# Side-chain variants of a minibinder against a TerB family protein

A methionine, ringed by the binder's isoleucine, tryptophan and phenylalanine, marked the binding site on the target, a TerB family tellurite resistance protein from Cyanophyceae. The binder was a 90-residue design with three helices. All structures and binding changes came from a model's predictions, and none was measured.

Target sequence: MSATPAPPPITPHQMNILRAVTAMAWSDGVLEAAEVEVMATRLSQGFHPNPEGQSELARHIREYFTQRIPLAEVLPKVPNPEDRRLILKLGYLVITASARTPEEPRINMEEQAAFQQLVSALDLPDSVVESVSEEASQELGDVQVEPIEVLISGFTQHYSCTH

Starting binder: SGRERRRHFVLRLIWAAAFKILLVPLRKFVRNMSKEERVRISREYYETYLRAFRSFLRETGIKSEAMRKSTEEIMRKMFEKFLREIVREN

In silico complex, binder last:
Amino acid sequence: MSATPAPPPITPHQMNILRAVTAMAWSDGVLEAAEVEVMATRLSQGFHPNPEGQSELARHIREYFTQRIPLAEVLPKVPNPEDRRLILKLGYLVITASARTPEEPRINMEEQAAFQQLVSALDLPDSVVESVSEEASQELGDVQVEPIEVLISGFTQHYSCTH
Amino acid sequence: SGRERRRHFVLRLIWAAAFKILLVPLRKFVRNMSKEERVRISREYYETYLRAFRSFLRETGIKSEAMRKSTEEIMRKMFEKFLREIVREN
Repeated sequence: MSATPAPPPITPHQMNILRAVTAMAWSDGVLEAAEVEVMATRLSQGFHPNPEGQSELARHIREYFTQRIPLAEVLPKVPNPEDRRLILKLGYLVITASARTPEEPRINMEEQAAFQQLVSALDLPDSVVESVSEEASQELGDVQVEPIEVLISGFTQHYSCTH
Repeated sequence: SGRERRRHFVLRLIWAAAFKILLVPLRKFVRNMSKEERVRISREYYETYLRAFRSFLRETGIKSEAMRKSTEEIMRKMFEKFLREIVREN
């Protein structure tokens, strides 16, 4: 029997953040249903000692990641401008990840169009969009910065204030 | 390729973000335990999560050592900060 207890249900706020991440992965085609299934299986097996508990946790994980809800349907459930700012930064980083090598251009036309589509969906002021883009570019240019770590720390700022 | 690099970035983000979120209920679960038990249970939780991540990489055929190490380093830093916080709570 594993000593690790089953985690409690994910809060609606946490769920919508994960849905935004997942929606972007599905729309870009980089996340496959088979990969979500492996993730669900291995997490549920690690955190439950018996088949009934494993099936229930795996079902929840599958529901969280395989609903394929379009980004436009998720974003109304994330009304907080600070959370939307973080989703924009996430989208920028995802779109530009392939351009981090010295041999590739920063952002091509397809990536720019995808970013503009995200900007439109988030309905943020242009000044905020410019601030996010500049912030992300500065972090990408700093060899001692891990962009994912910075992004996740931003979520912590918004979450950790919610007793 | 560019697509593969984006795929690895997204997977790293998903695994690290999910870990961060799971630390919230873990903190509540260990809150009323002794400091020694908080650390022991939390380490078992962390190691269980790492095993799930490594199994995922094997089963999905992701062989990039850089992808694995960078993801684990992000989670290790989050976990060590978490440990410091739960030891200081009384």

Each variant was made by mutating the current lead, initially the starting binder, and was compared with it.

1. The predicted grip of the R3N variant neither tightened nor loosened. Early in binder helix 1, R3 had hydrogen-bonded to the backbone of target D28 and G29, whereas the shorter asparagine only grazed target V30 and E111. Those bonds seemed dispensable, and the current lead was kept.

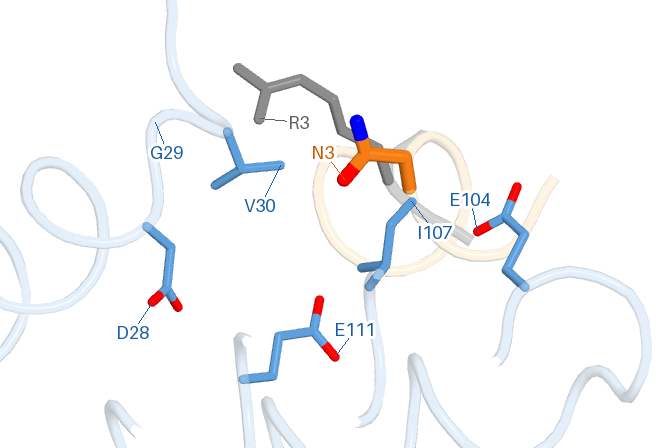
R3N near target D28, G29, V30 and E111, with the old side chain gray, the new one orange and target residues blue. These views use one predicted model apiece and draw its polar contacts as dashes; the text goes by what most predictions agree on, which may be fewer bonds.

2. In the I21L variant, modelled recognition of the target was intact. The helix 1 isoleucine had rested against target Q14 and L18, and leucine retained the L18 contact. Either isomer apparently covered this nonpolar spot, and the mutation was not carried forward.

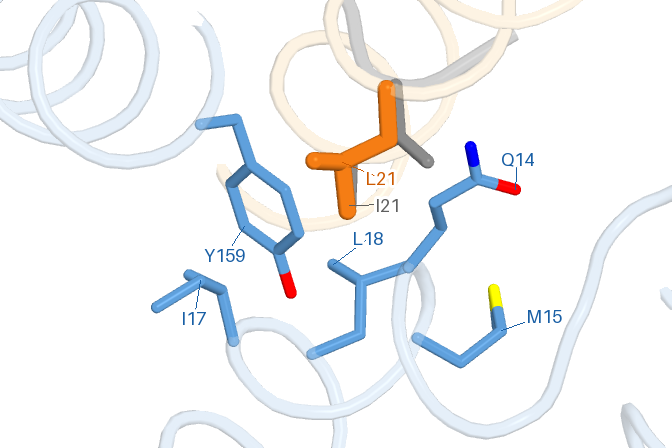
I21L beside target Q14 and L18.

3. The model suggested that F9Y/A16F/K77E lowered affinity. In helix 1, F9 had nestled among target L93, V94, A97 and I148, but tyrosine met target P147 instead, while F16 leaned on target I148 and I152, which alanine had only brushed. In helix 3, K77E removed a salt bridge to target E149. Either a hydroxyl in a nonpolar patch or the charge reversal could have been responsible.

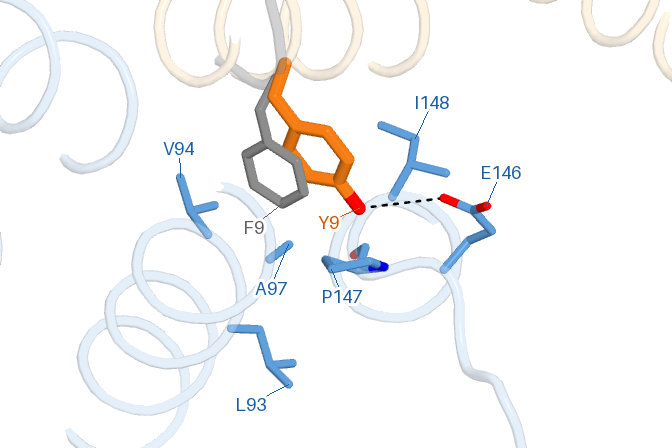
F9Y among target L93, V94, A97, P147 and I148.

4. For F29L, the computed verdict was neutral. Phenylalanine and leucine both lay against target P5 from helix 1, so this loop contact did not appear to need an aromatic ring. The current lead retained F29.

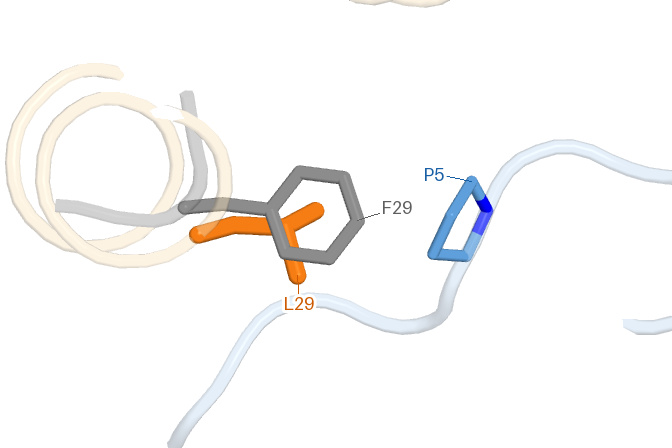
F29L next to target P5.

5. R5N appeared inconsequential for predicted binding. On helix 1, arginine had formed a salt bridge with target E104, a hydrogen bond to the S98 backbone and a contact with T101. Asparagine merely skimmed target A97 through R100. The contacts did not explain why this loss was tolerated, and R5 stayed.

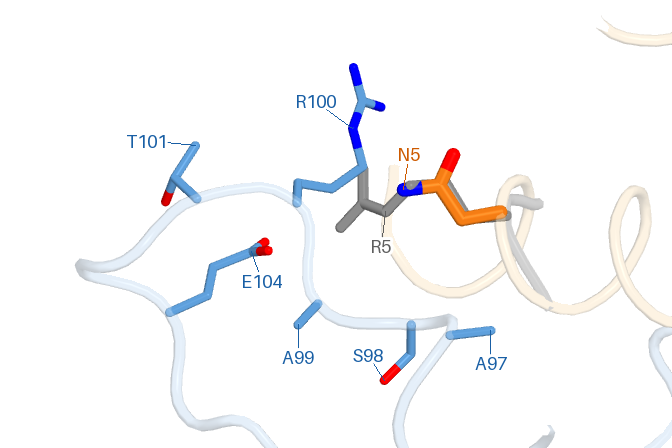
R5N near target S98, T101 and E104.

6. The modelled grip of R7N/F9I/R12V loosened. Helix 1 lost the salt bridges from R7 to target E35 and from R12 to target E146. Isoleucine at position 9 touched target S98 in place of the nonpolar patch that phenylalanine had occupied, and the binder shifted. Lost charge pairing and poorer packing were both plausible causes, but could not be separated.

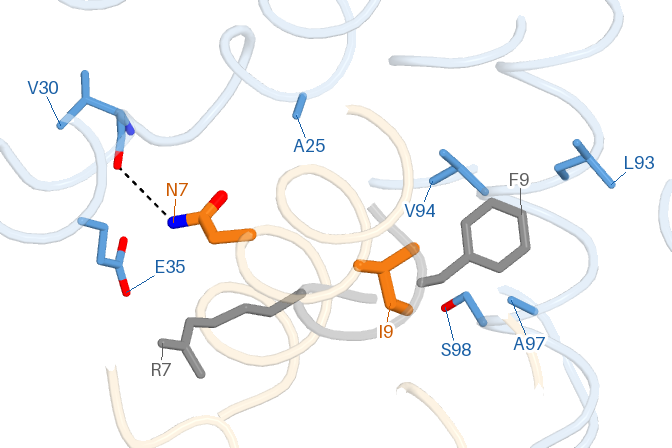
F9I and R7N with target E35, L93, V94 and S98.

7. In the F9Y/R12W/V24Q variant, predicted recognition was poorer. These helix 1 mutations added a hydroxyl to the ring at position 9, removed the charge that paired with target E146, and replaced a valine that scarcely reached target Q14. The model could not place this binder reliably, so its new contacts were unknown and no single mutation could be blamed.

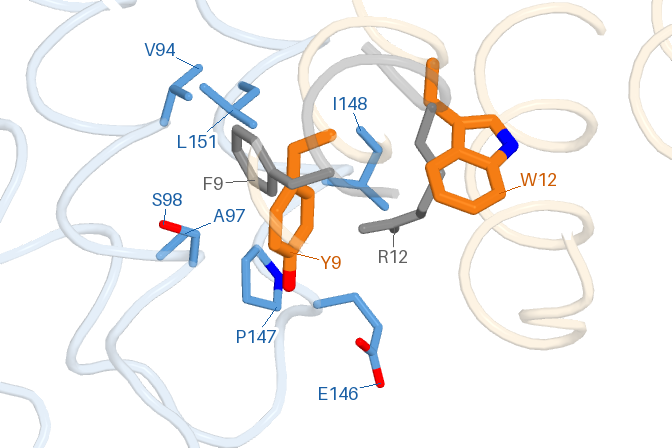
F9Y and R12W with target V94, A97, E146 and I148.

8. According to the model, L13Q left affinity lower than before. L13, on helix 1, had sat among target L90, I148, L151 and I152. No dependable arrangement emerged for the variant, but the likely difficulty was burying a polar amide among side chains that offered it no hydrogen bonds.

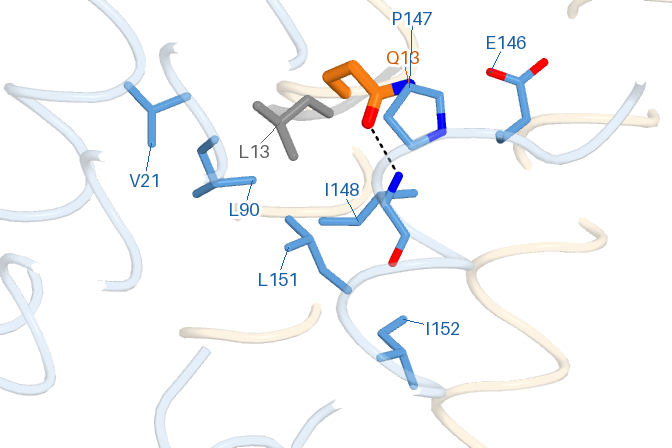
L13Q with target L90, I148, L151 and I152.

9. For P25N, the computed verdict was a large gain. Proline had rested on target P8, whereas asparagine hydrogen-bonded to target Q14. Proline also lacks a backbone amide hydrogen, so replacing it may have relieved strain in helix 1. The binder settled differently: its R5 now lay against target E104, N108 and E111, while its F9 left target A97 and I148. This variant became the current lead.

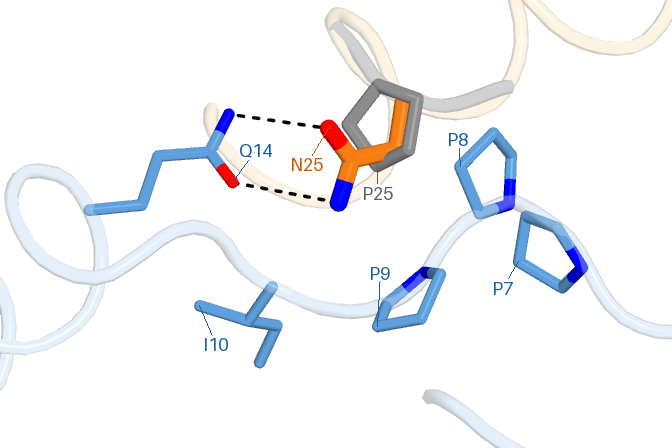
P25N near target P8 and Q14, with the old binder laid onto the new pose.

10. K20T/L22F/S55W appeared highly detrimental to predicted binding. In helix 1, threonine gave up the contact that K20 had made with target L86, while F22 met target F47 as leucine had. In helix 2, W55 stayed against target R42. Binder V10 and I14 also lost nonpolar contacts, so the bulkier rings or the shortened residue 20 may have unseated helix 1.

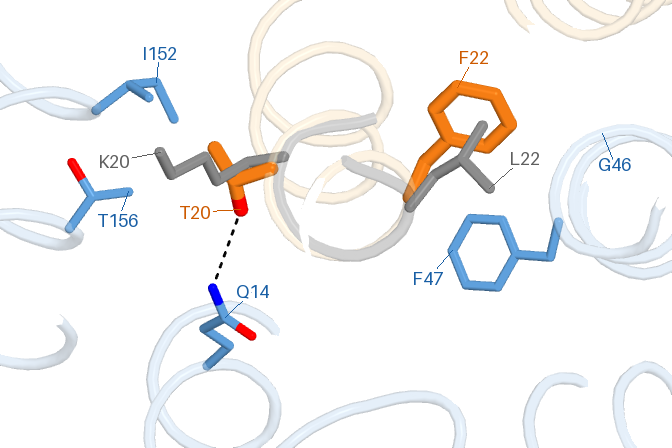
K20T and L22F with target F47, I152 and T156, the old binder overlaid on the new pose.

11. The predicted grip of G2H/T60H/A66L loosened sharply. H2, on helix 1, gained a hydrogen bond to target S98, and H60, on helix 2, kept threonine's contacts with target E35 and V38. On helix 3, L66 lost alanine's contact with target E104. The binder moved, and its R5 no longer packed against target E104, N108 and E111. The new bond apparently could not offset this rearrangement.

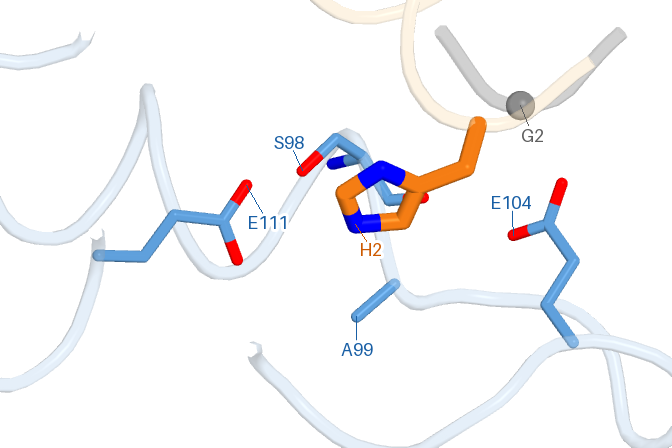
G2H near target S98 and E104, the old binder overlaid on the new pose.

12. In the T48R variant, modelled recognition was far poorer. The helix 2 threonine had hardly reached target Q45, while arginine stretched across Q45, G46 and P49. However, the binder shifted, and its R5 exchanged its earlier packing for a place beside the like-charged target R100. That distant disturbance may have outweighed the added local contact.

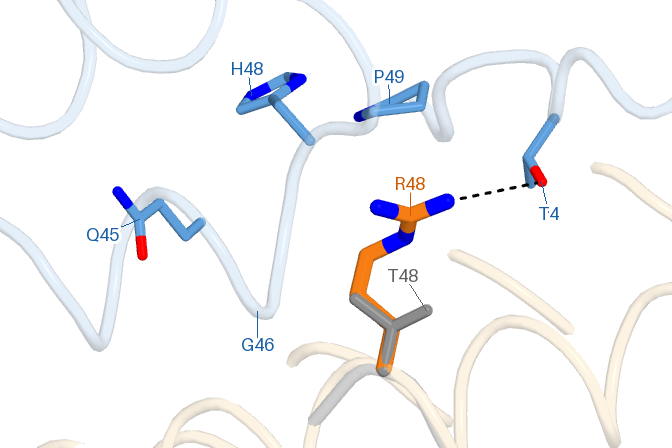
T48R with target Q45, G46 and P49, the old binder overlaid on the new pose.

13. The model suggested that T60V reduced affinity. Valine resembles threonine in shape, and it preserved the helix 2 contacts with target E35 and V38, so local packing did not explain the result. The binder again shifted and lost the packing around its R5, a possible cause.

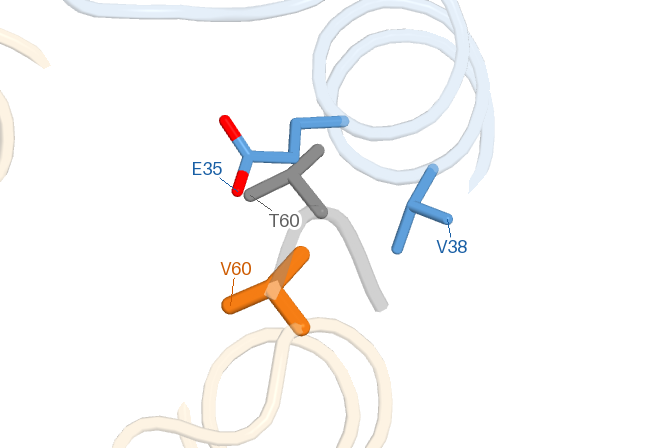
T60V beside target E35 and V38.

14. For A16Y, the computed verdict was a loss. The helix 1 alanine had lightly touched target L90 and V94, and tyrosine pressed against both as well as L93. Meanwhile binder F9 lost target G91, and binder R5 lost its salt bridge to target E111. The large ring probably gained its contacts by displacing its neighbors.

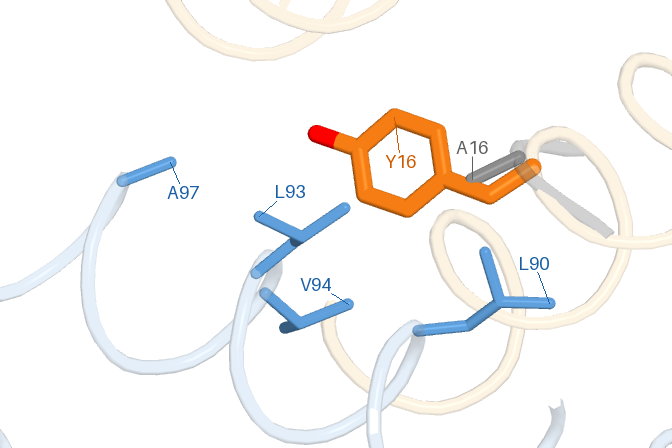
A16Y among target L90, L93 and V94.

15. R7K/V10W/T48R appeared beneficial to predicted binding. In helix 1, K7 preserved the salt bridge to target E35. W10 kept valine's contacts with target M24 and A25, reached A114 and L118, and hydrogen-bonded to D28. In helix 2, R48 again met target Q45, G46 and P49. Since T48R alone had been harmful and R7K was conservative, tryptophan was a plausible contributor, although V10W was never tested alone. All three mutations entered the current lead.

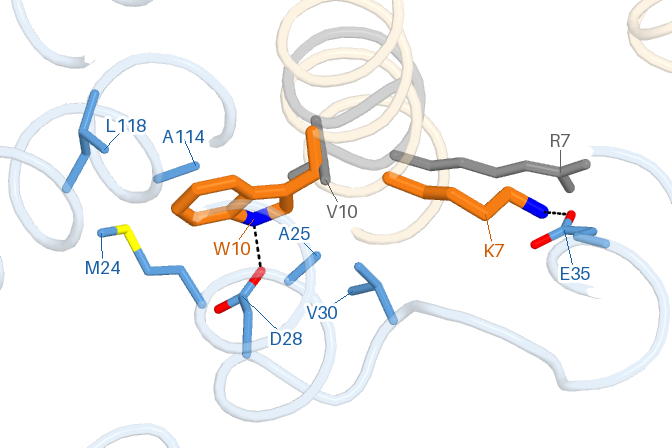
V10W and R7K with target M24, D28, E35, A114 and L118.

16. The modelled grip of the W10N variant loosened greatly. Asparagine hydrogen-bonded to the backbone of target A25 and touched W26, but gave up target M24, D28, A114 and L118, and the binder moved. A small polar group apparently could not replace an indole, which offered both a broad nonpolar face and a hydrogen bond donor.

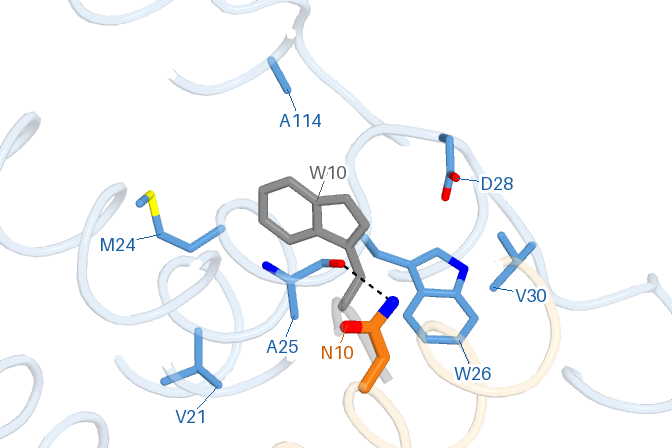
W10N among target M24, A25, W26 and D28.

17. In the I74W variant, predicted recognition was much poorer. The helix 3 isoleucine had fitted against target L93, V94 and A97, whereas tryptophan lay on target E149 and I152. The binder shifted, and its R6 lost a salt bridge to target E110. The indole was probably too large for the original patch, and I74 was retained.

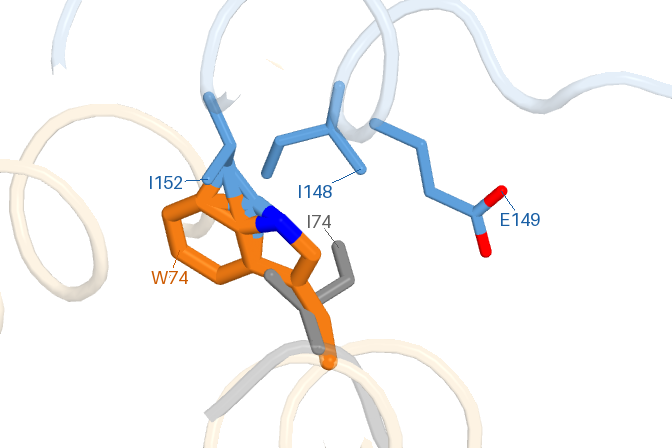
I74W near target E149 and I152, the old binder overlaid on the new pose.

The best design overall carried R7K/V10W/P25N/T48R. It was predicted to bind far better than the starting binder, and its interface was modelled with confidence.

Final binder: SGRERRKHFWLRLIWAAAFKILLVNLRKFVRNMSKEERVRISREYYERYLRAFRSFLRETGIKSEAMRKSTEEIMRKMFEKFLREIVREN

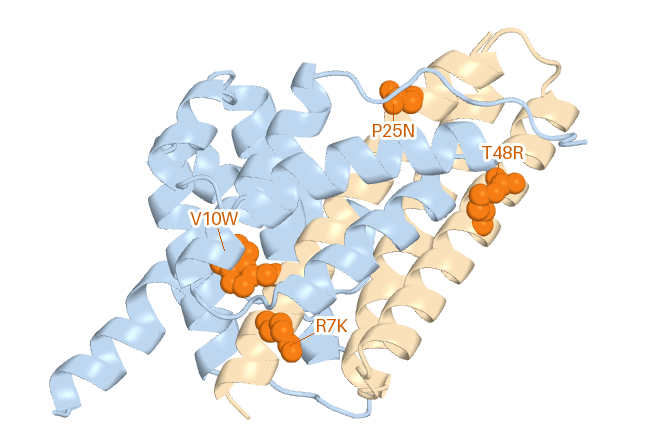
The final complex, with the target pale blue, the binder pale orange and the side chains that differ from the start as orange spheres.

The predictions favor a binder whose first helix lays a nonpolar face across this target. That face has tryptophan at position 10, reaching target M24 and L118 while bonding to D28, with leucine at 13 and probably phenylalanine at 9, which was only changed alongside other residues. Binder I14, W15 and F56 surround the target's methionine, M39, though none was varied. At the edges, the favored design has asparagine at 25 for target Q14 and basic side chains at 5, 6, 7 and 12 for the target's acidic residues. Positions 3, 5, 21 and 29 tolerated substitution, at least in the starting arrangement.

The predictions disfavor proline at binder position 25, amide side chains at 10 or 13, large rings at 16 or 74, and valine in place of T60. Arginine at 48 was acceptable only together with K7 and W10. Added bulk is favored only where it fits without pushing the rest of the binder off its contacts.